Designing a nanobody against MqsR

A phenylalanine on a loop, next to a helix, marks this site on the mRNA interferase MqsR from Burkholderiaceae. The structures and outcomes described here are all model predictions, untested by experiment.

Target: MEKRTPHCKLLRIKALIETGKVRLTTSAVVGARQLGFTEREALDVVMSLTDLDFHKSMTTYADHTIWQDVYRPFTVHGDVYLKLTVIDGVLIVSFKER

Starting nanobody: QVQLVESGGGSVQAGGSLRLSCAASGSTSSIAAMGWFRQAPGKEREGVAALVVSSGRTYYANSVKGRFTVSLDNAKNTVYLQMNSLKPEDTALYYCAAMLLGRLIVRNQEQYAYWGQGTQVTVSA

The two are predicted to dock like this:
Amino acid sequence: MEKRTPHCKLLRIKALIETGKVRLTTSAVVGARQLGFTEREALDVVMSLTDLDFHKSMTTYADHTIWQDVYRPFTVHGDVYLKLTVIDGVLIVSFKER
Amino acid sequence: QVQLVESGGGSVQAGGSLRLSCAASGSTSSIAAMGWFRQAPGKEREGVAALVVSSGRTYYANSVKGRFTVSLDNAKNTVYLQMNSLKPEDTALYYCAAMLLGRLIVRNQEQYAYWGQGTQVTVSA
Repeated sequence: MEKRTPHCKLLRIKALIETGKVRLTTSAVVGARQLGFTEREALDVVMSLTDLDFHKSMTTYADHTIWQDVYRPFTVHGDVYLKLTVIDGVLIVSFKER
Repeated sequence: QVQLVESGGGSVQAGGSLRLSCAASGSTSSIAAMGWFRQAPGKEREGVAALVVSSGRTYYANSVKGRFTVSLDNAKNTVYLQMNSLKPEDTALYYCAAMLLGRLIVRNQEQYAYWGQGTQVTVSA
């Protein structure tokens, strides 16, 4: 399923990250590094998102009750495709070139 | 500390062209990106175009893509905005802005530390 509104507000996402409740998948770490971001900088990209960067929200293939929010910010390293979800904290699922 | 001075604004008929200039001085080695923003009367300020200094990567708002070109002359520390095929809706006060190293999202105007005073562009029908 897809929708054109964020499933989780950026204010909550940013609050969770500020308290350290954030993880990146291995693919997100690798993707960020390939674009030229450190892990710290990848988190700083998320902290700098605005609603103008939002693209869509979609459910996972395995569980249609789990929503993932997709952002497409233009960064100093180019266009980024950033997918995240909030379960117990923020999980950055994808961080790659768009 | 960075100082930015815009020039090149003016009045033009629809379909015309203008070139804006933004001369940067001061601690220019600390600049990561240069951006052009505009504000029409009664509207919020919006991003128009930007250029990442280290790579030359460019960003354009959808409303100006194909008509506007941002470029940088490193020797003069000057960024330009070439505006072609101008429309009445391009009428606005145009600002140059500088993003310092350490900031990451080029279209986020809150990440720009230094701003020029603005130069008026007026496009008549």

Numbering is sequential along each chain. Each candidate changes nanobody residues in the current lead, the best design so far. The binding loops involved are CDR2 (changes at positions 54–59) and CDR3 (99–111).

1. Q: In S55F+N108D, Ser55 grazes target Val76 and Asn108 hydrogen-bonds to target Ser48's backbone. How does the candidate bind compared with the starting lead? A: Far more weakly, the model predicts, with no reliable pose. Aspartate cannot donate a hydrogen bond as asparagine can, though the bulky phenylalanine may also matter.

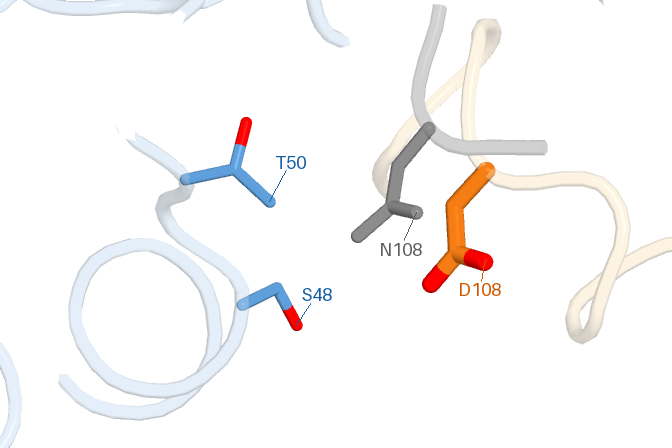
N108D near target Ser48 and Thr50, with the old side chain gray, the new one orange and target residues blue. In every panel, a dashed line is a polar contact in that particular model; the text counts only contacts that most of the models share.

2. Q: I105E replaces an isoleucine nestled against target Val45, Ser48, Leu49 and Pro73. Which binds more tightly, candidate or lead? A: The lead, by a wide predicted margin. The candidate's placement is uncertain; burying a charge in this largely nonpolar patch is probably costly.

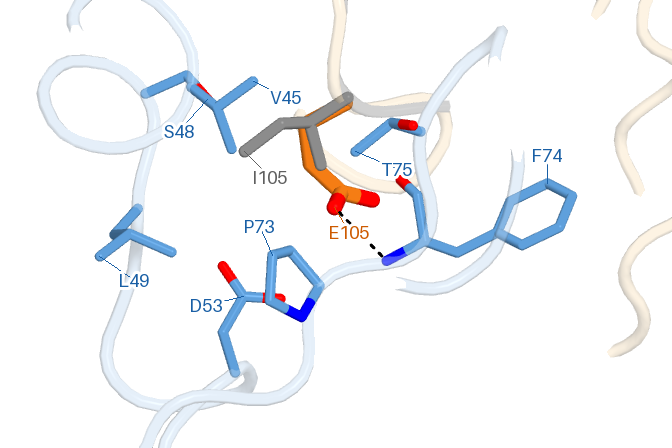
I105E among target Val45, Ser48, Leu49 and Pro73.

3. Q: R103T, replacing an arginine that only brushes target Val76, makes a better binder. Agree or disagree? A: Disagree; predicted binding is far worse, without a dependable pose. So slight a contact cannot explain this. Arginine may support the loop's shape or complement nearby acidic target residues.

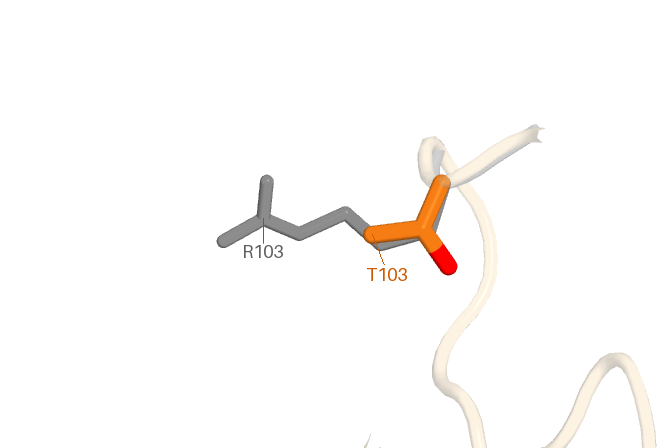
R103T, with no target residue close enough to draw.

4. Q: S55F+Q111E changes the serine skimming target Val76 and a glutamine hydrogen-bonded to target Ser48. How does binding compare? A: It is predicted to be weaker, and the pose is unresolved. Phe55, shared with candidate 1, is a suspect but is never tested alone.

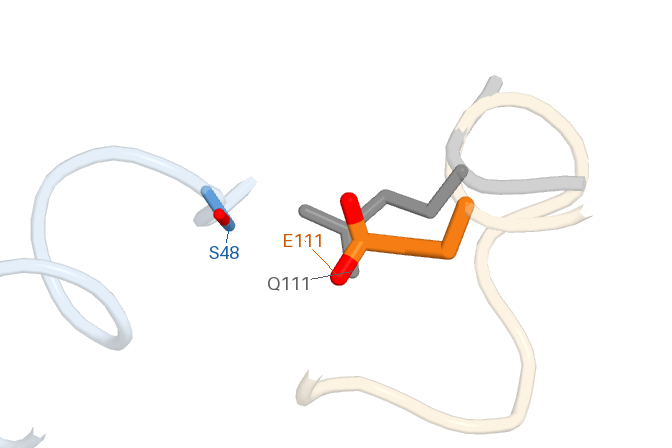
Q111E beside target Ser48.

5. Q: I105W+N108Y replaces the isoleucine in the target's Val45–Leu49 patch and the asparagine bonded to Ser48's backbone. Which binds more tightly? A: The lead, by far, in the prediction. No convincing pose emerges, perhaps because the large rings crowd the helix.

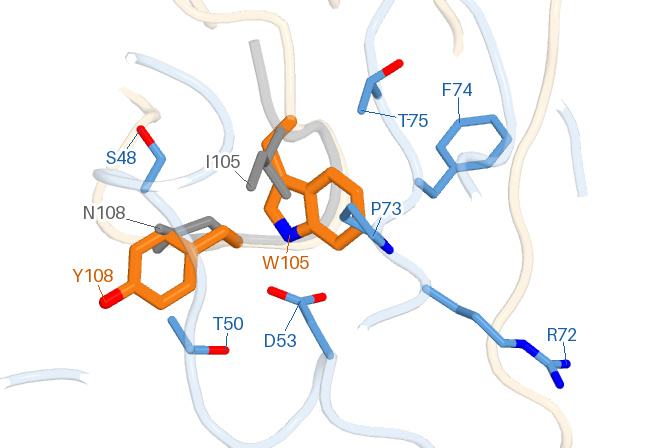
I105W+N108Y laid onto the earlier pose, near target Ser48, Asp53 and Pro73.

6. Q: S54K+L101K, changing residues with no steady target contact, improves binding. Agree or disagree? A: Agree, it is predicted to bind better and becomes the current lead. Neither lysine makes steady contact, so contacts offer no explanation. Added positive charge might suit a site containing target Glu41, Asp44, Asp53 and Asp79.

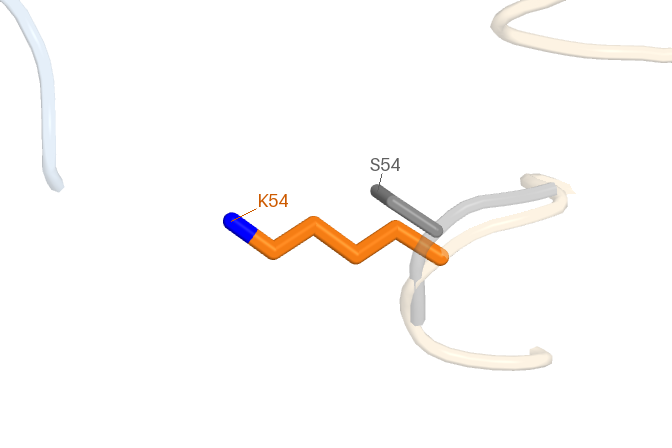
S54K, with no target residue close enough to draw.

7. Q: In R57P+N108I, Arg57 rests on target Gly78 and Asn108 bonds to Ser48's backbone. How does the candidate compare? A: Modelled binding is much weaker, with no trustworthy pose. Isoleucine's side chain cannot hydrogen-bond, and proline may distort CDR2.

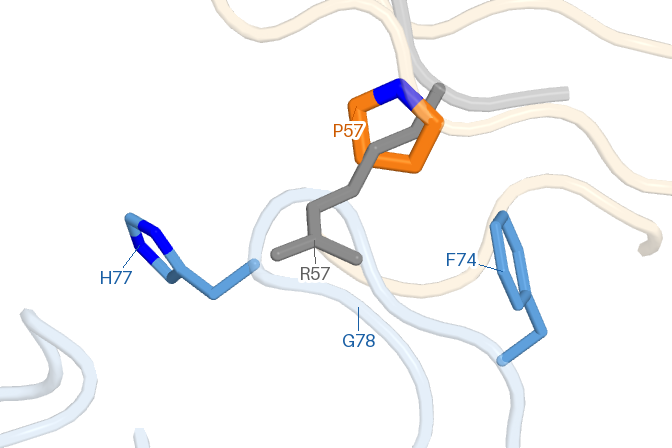
R57P near target Phe74, His77 and Gly78.

8. Q: In L104F+Q111E, Leu104 lies against target Phe37, Glu41, Asp44 and Val45 and bonds backbone to backbone with Val76, while Gln111 bonds to Ser48. Which binds more tightly? A: The candidate, as modelled, so both changes carry forward. Phe104 keeps those contacts and adds packing on Val76, plausibly filling the space better. Glu111 still bonds to Ser48, though Val106 loses target Thr75 and Arg107 loses its packing on target Leu52.

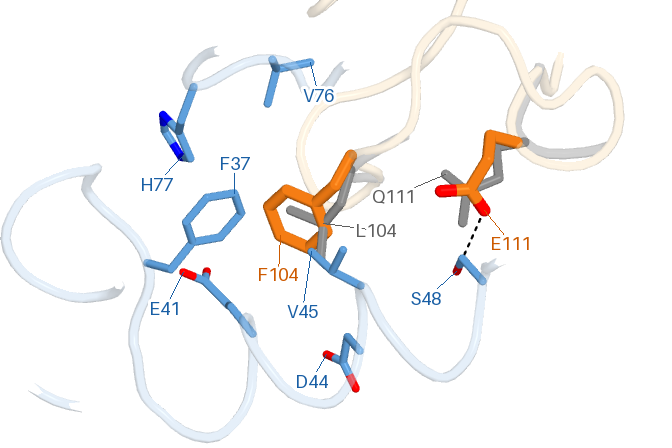
L104F+Q111E with target Phe37, Glu41, Val45, Ser48 and Val76.

9. Q: F104L+I105V shrinks the phenylalanine between target Phe37 and Val76 and the isoleucine reaching Leu49 and Pro73. It binds better: agree or disagree? A: Disagree; predicted binding is about equal, and the lead stays. Leu104 gives up packing on Val76, Val105 loses Leu49 and Pro73, and Arg107's salt bridge to target Asp53 disappears. New packing on target Leu52, Phe74 and Thr75 may compensate.

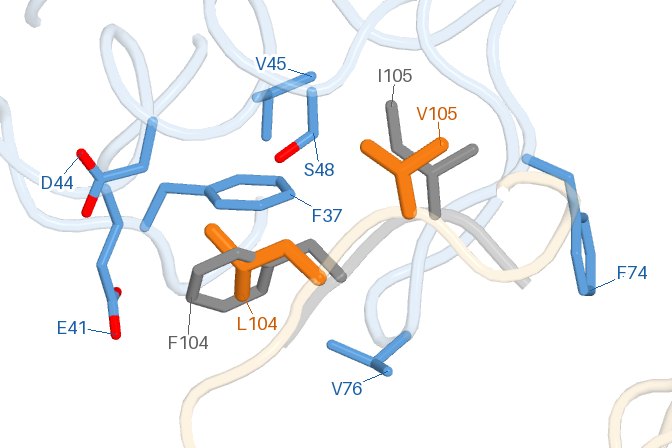
F104L+I105V with target Phe37, Val45, Ser48 and Val76.

10. Q: In E110D+E111Q, Glu110 has no steady target contact and Glu111 bonds to target Ser48. How does binding compare? A: It is predicted to match the lead, which stays. Gln111 keeps the bond and Asp110 remains free, suggesting that position 111 needs no charge. Elsewhere, the Asp53 salt bridge gives way while packing on target Leu52, Thr75 and His77 appears.

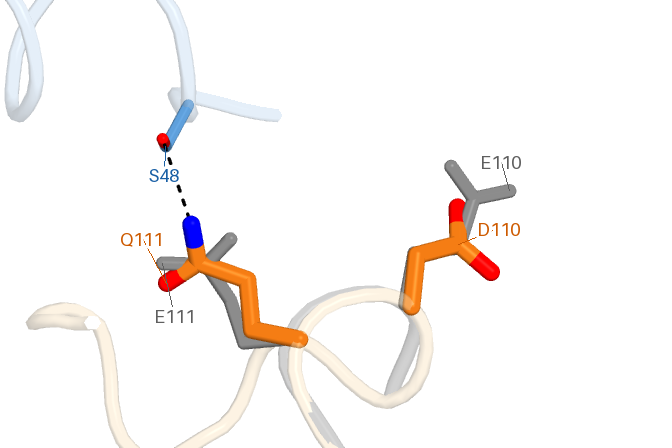
E110D+E111Q with target Ser48.

11. Q: Y59F removes the hydroxyl from a tyrosine lying against target Phe74. Which binds more tightly? A: Neither; they look equivalent in the model, so Tyr59 stays. Phenylalanine keeps the contact, suggesting that the ring does the work.

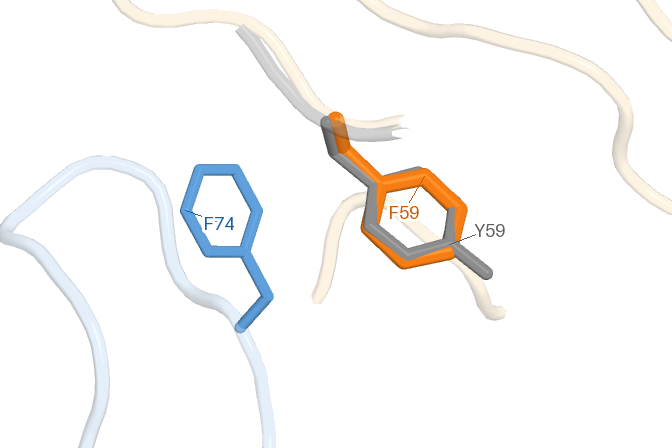
Y59F beside target Phe74.

12. Q: V106L lengthens a valine that touches target Phe74 and Val76 and bonds backbone to backbone with Phe74. It binds better: agree or disagree? A: Agree, predicted binding improves, making this the current lead. Leu106 keeps both Phe74 interactions and trades Val76 for Thr75, while Arg107 regains target Leu52. The longer side chain probably sits better along the target loop.

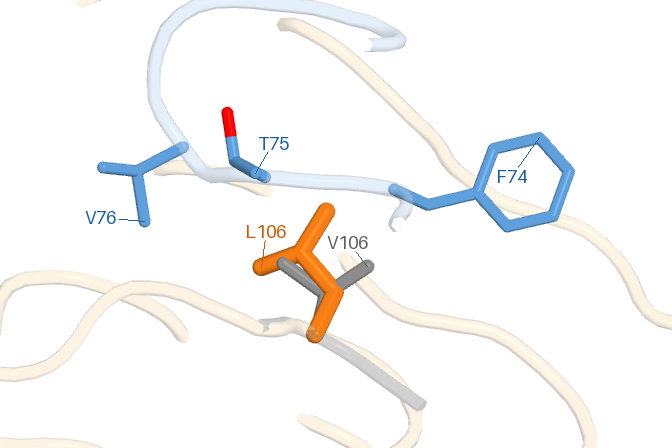
V106L against target Phe74, Thr75 and Val76.

13. Q: L106V+N108Y changes the leucine on target Phe74 and Thr75 and the asparagine bonded to Ser48's backbone. How does the candidate bind? A: Far more weakly, by prediction, with no settled pose. Valine served in earlier leads, so tyrosine, too bulky perhaps for the asparagine's place, is the likelier cause.

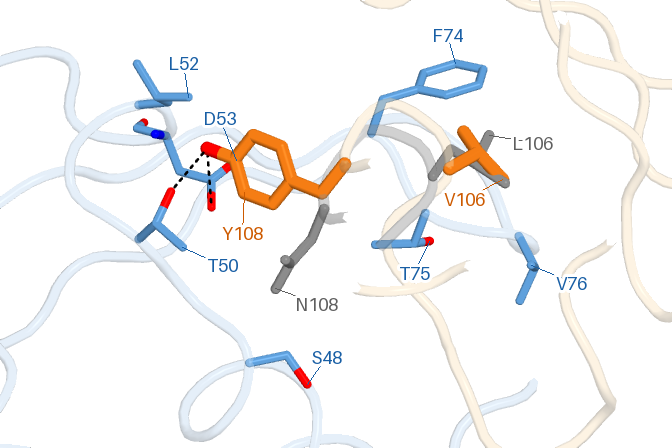
L106V+N108Y near target Ser48, Phe74 and Thr75.

14. Q: In M99V+L106A, Met99 lightly touches target Val76 and Leu106 covers Phe74 and Thr75. Which binds more tightly? A: The lead is strongly favored in the prediction, and the candidate cannot be placed reliably. Alanine probably leaves a gap, though Val99 could also unsettle CDR3.

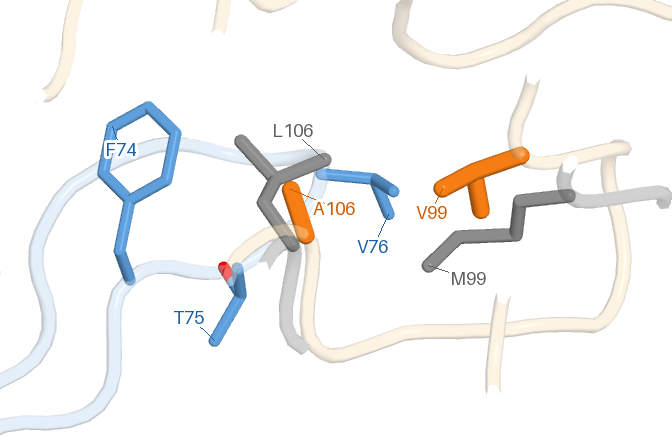
M99V+L106A near target Phe74, Thr75 and Val76.

15. Q: I105F+L106M replaces the isoleucine against target Val45 and Leu49 and the leucine against Phe74 and Thr75. It binds better: agree or disagree? A: Disagree; computed binding is far worse and the pose doubtful. As with tryptophan, a ring may overfill position 105, although methionine's share is unknown.

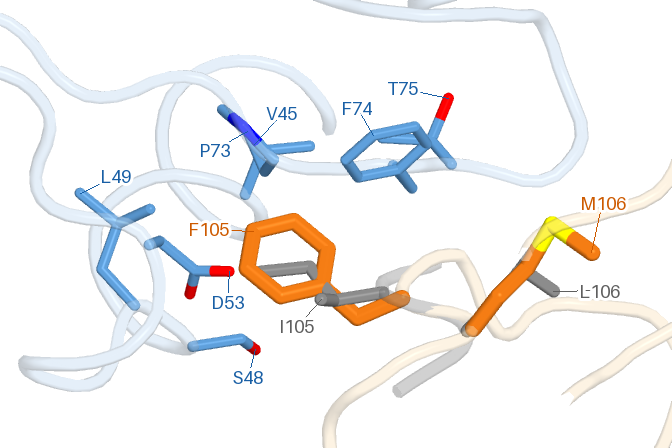
I105F+L106M among target Val45, Leu49, Pro73 and Phe74.

16. Q: In Y59F+R103F, Tyr59 lies on target Phe74 and Arg103 grazes Ser48 and Val76. How does binding compare? A: It is predicted to be much weaker, with no credible pose. Y59F alone was neutral, which points to R103F. Since threonine also fared badly, arginine itself seems important.

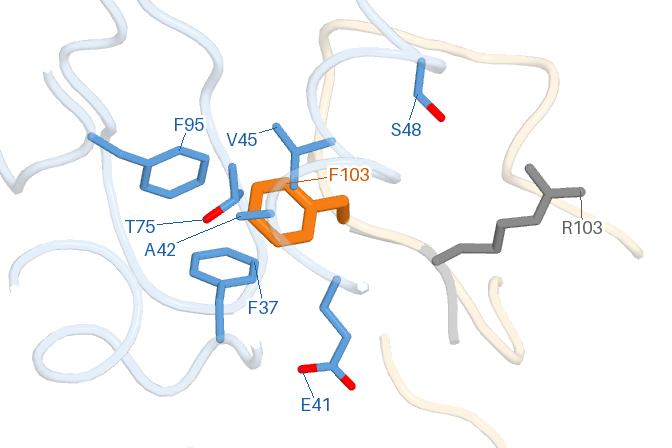
R103F laid onto the earlier pose, near target Phe37, Glu41 and Val45.

17. Q: Y59E+L106N changes two residues resting on target Phe74, the leucine also touching Thr75. Which binds more tightly? A: The lead, by a large computed margin; the candidate's position is unclear. Polar replacements probably cover Phe74's ring poorly, though their effects cannot be separated.

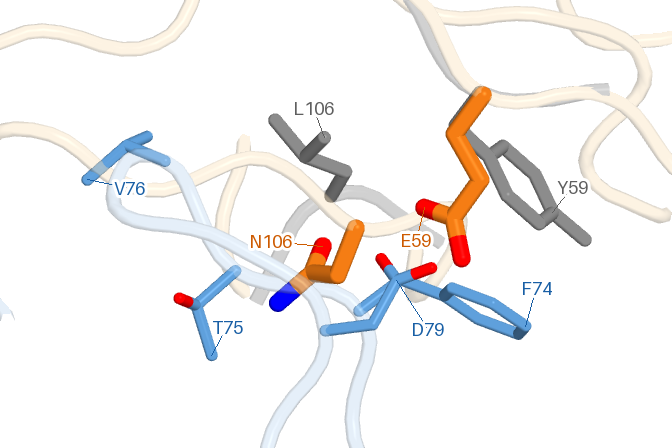
Y59E+L106N laid onto the earlier pose, near target Phe74, Thr75 and Asp79.

18. Q: In R107Y+E111R, Arg107 salt-bridges to target Asp53, bonds to Leu52's backbone and touches Leu52 and Phe74, while Glu111 bonds to Ser48. The candidate binds better: agree or disagree? A: Disagree; predicted binding is far worse, with no secure pose. Tyrosine cannot form the salt bridge, and Arg111 may fit poorly beside Ser48.

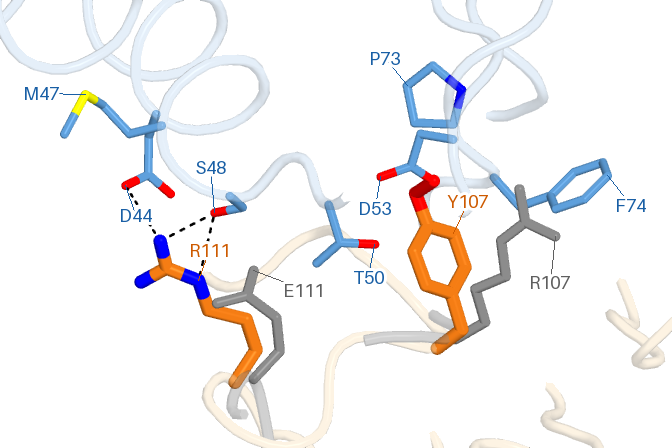
R107Y+E111R near target Ser48, Asp53 and Phe74.

The best design is candidate 12, carrying S54K+L101K+L104F+V106L+Q111E. It has a confidently modelled interface and is predicted to bind far better than the start.

Final nanobody: QVQLVESGGGSVQAGGSLRLSCAASGSTSSIAAMGWFRQAPGKEREGVAALVVKSGRTYYANSVKGRFTVSLDNAKNTVYLQMNSLKPEDTALYYCAAMLKGRFILRNQEEYAYWGQGTQVTVSA

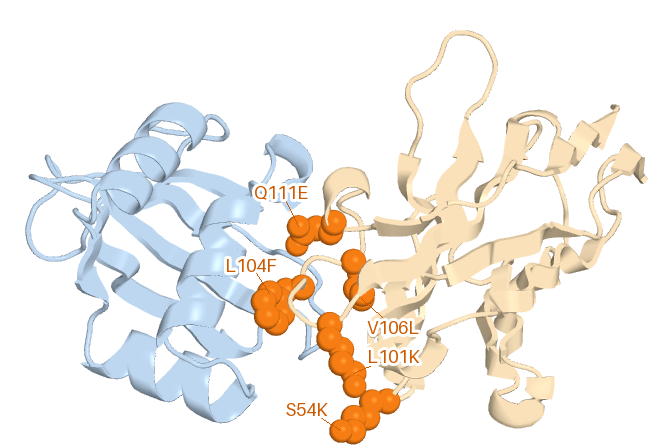
The final complex, with the target pale blue, the nanobody pale orange and side chains that differ from the start as orange spheres.

The predictions favor a CDR3 that lies between the target's helix and its Phe74–Val76 loop, pairing with that loop's backbone through nanobody positions 104 and 106. Nonpolar side chains suit this core: phenylalanine or leucine at 104 against target Phe37 and Val45, isoleucine or valine at 105, and leucine at 106, with an aromatic ring at 59 on target Phe74. Around it, they favor Arg107 facing target Asp53, Asn108 and glutamate or glutamine at 111 facing target Ser48, and keeping Arg103 and the paired lysines at 54 and 101.

They disfavor charge at 105 and replacing Arg103. On the less certain evidence of paired changes, they also disfavor rings at 55 or 105, tiny or polar residues at 106, and replacing Arg107 or Asn108.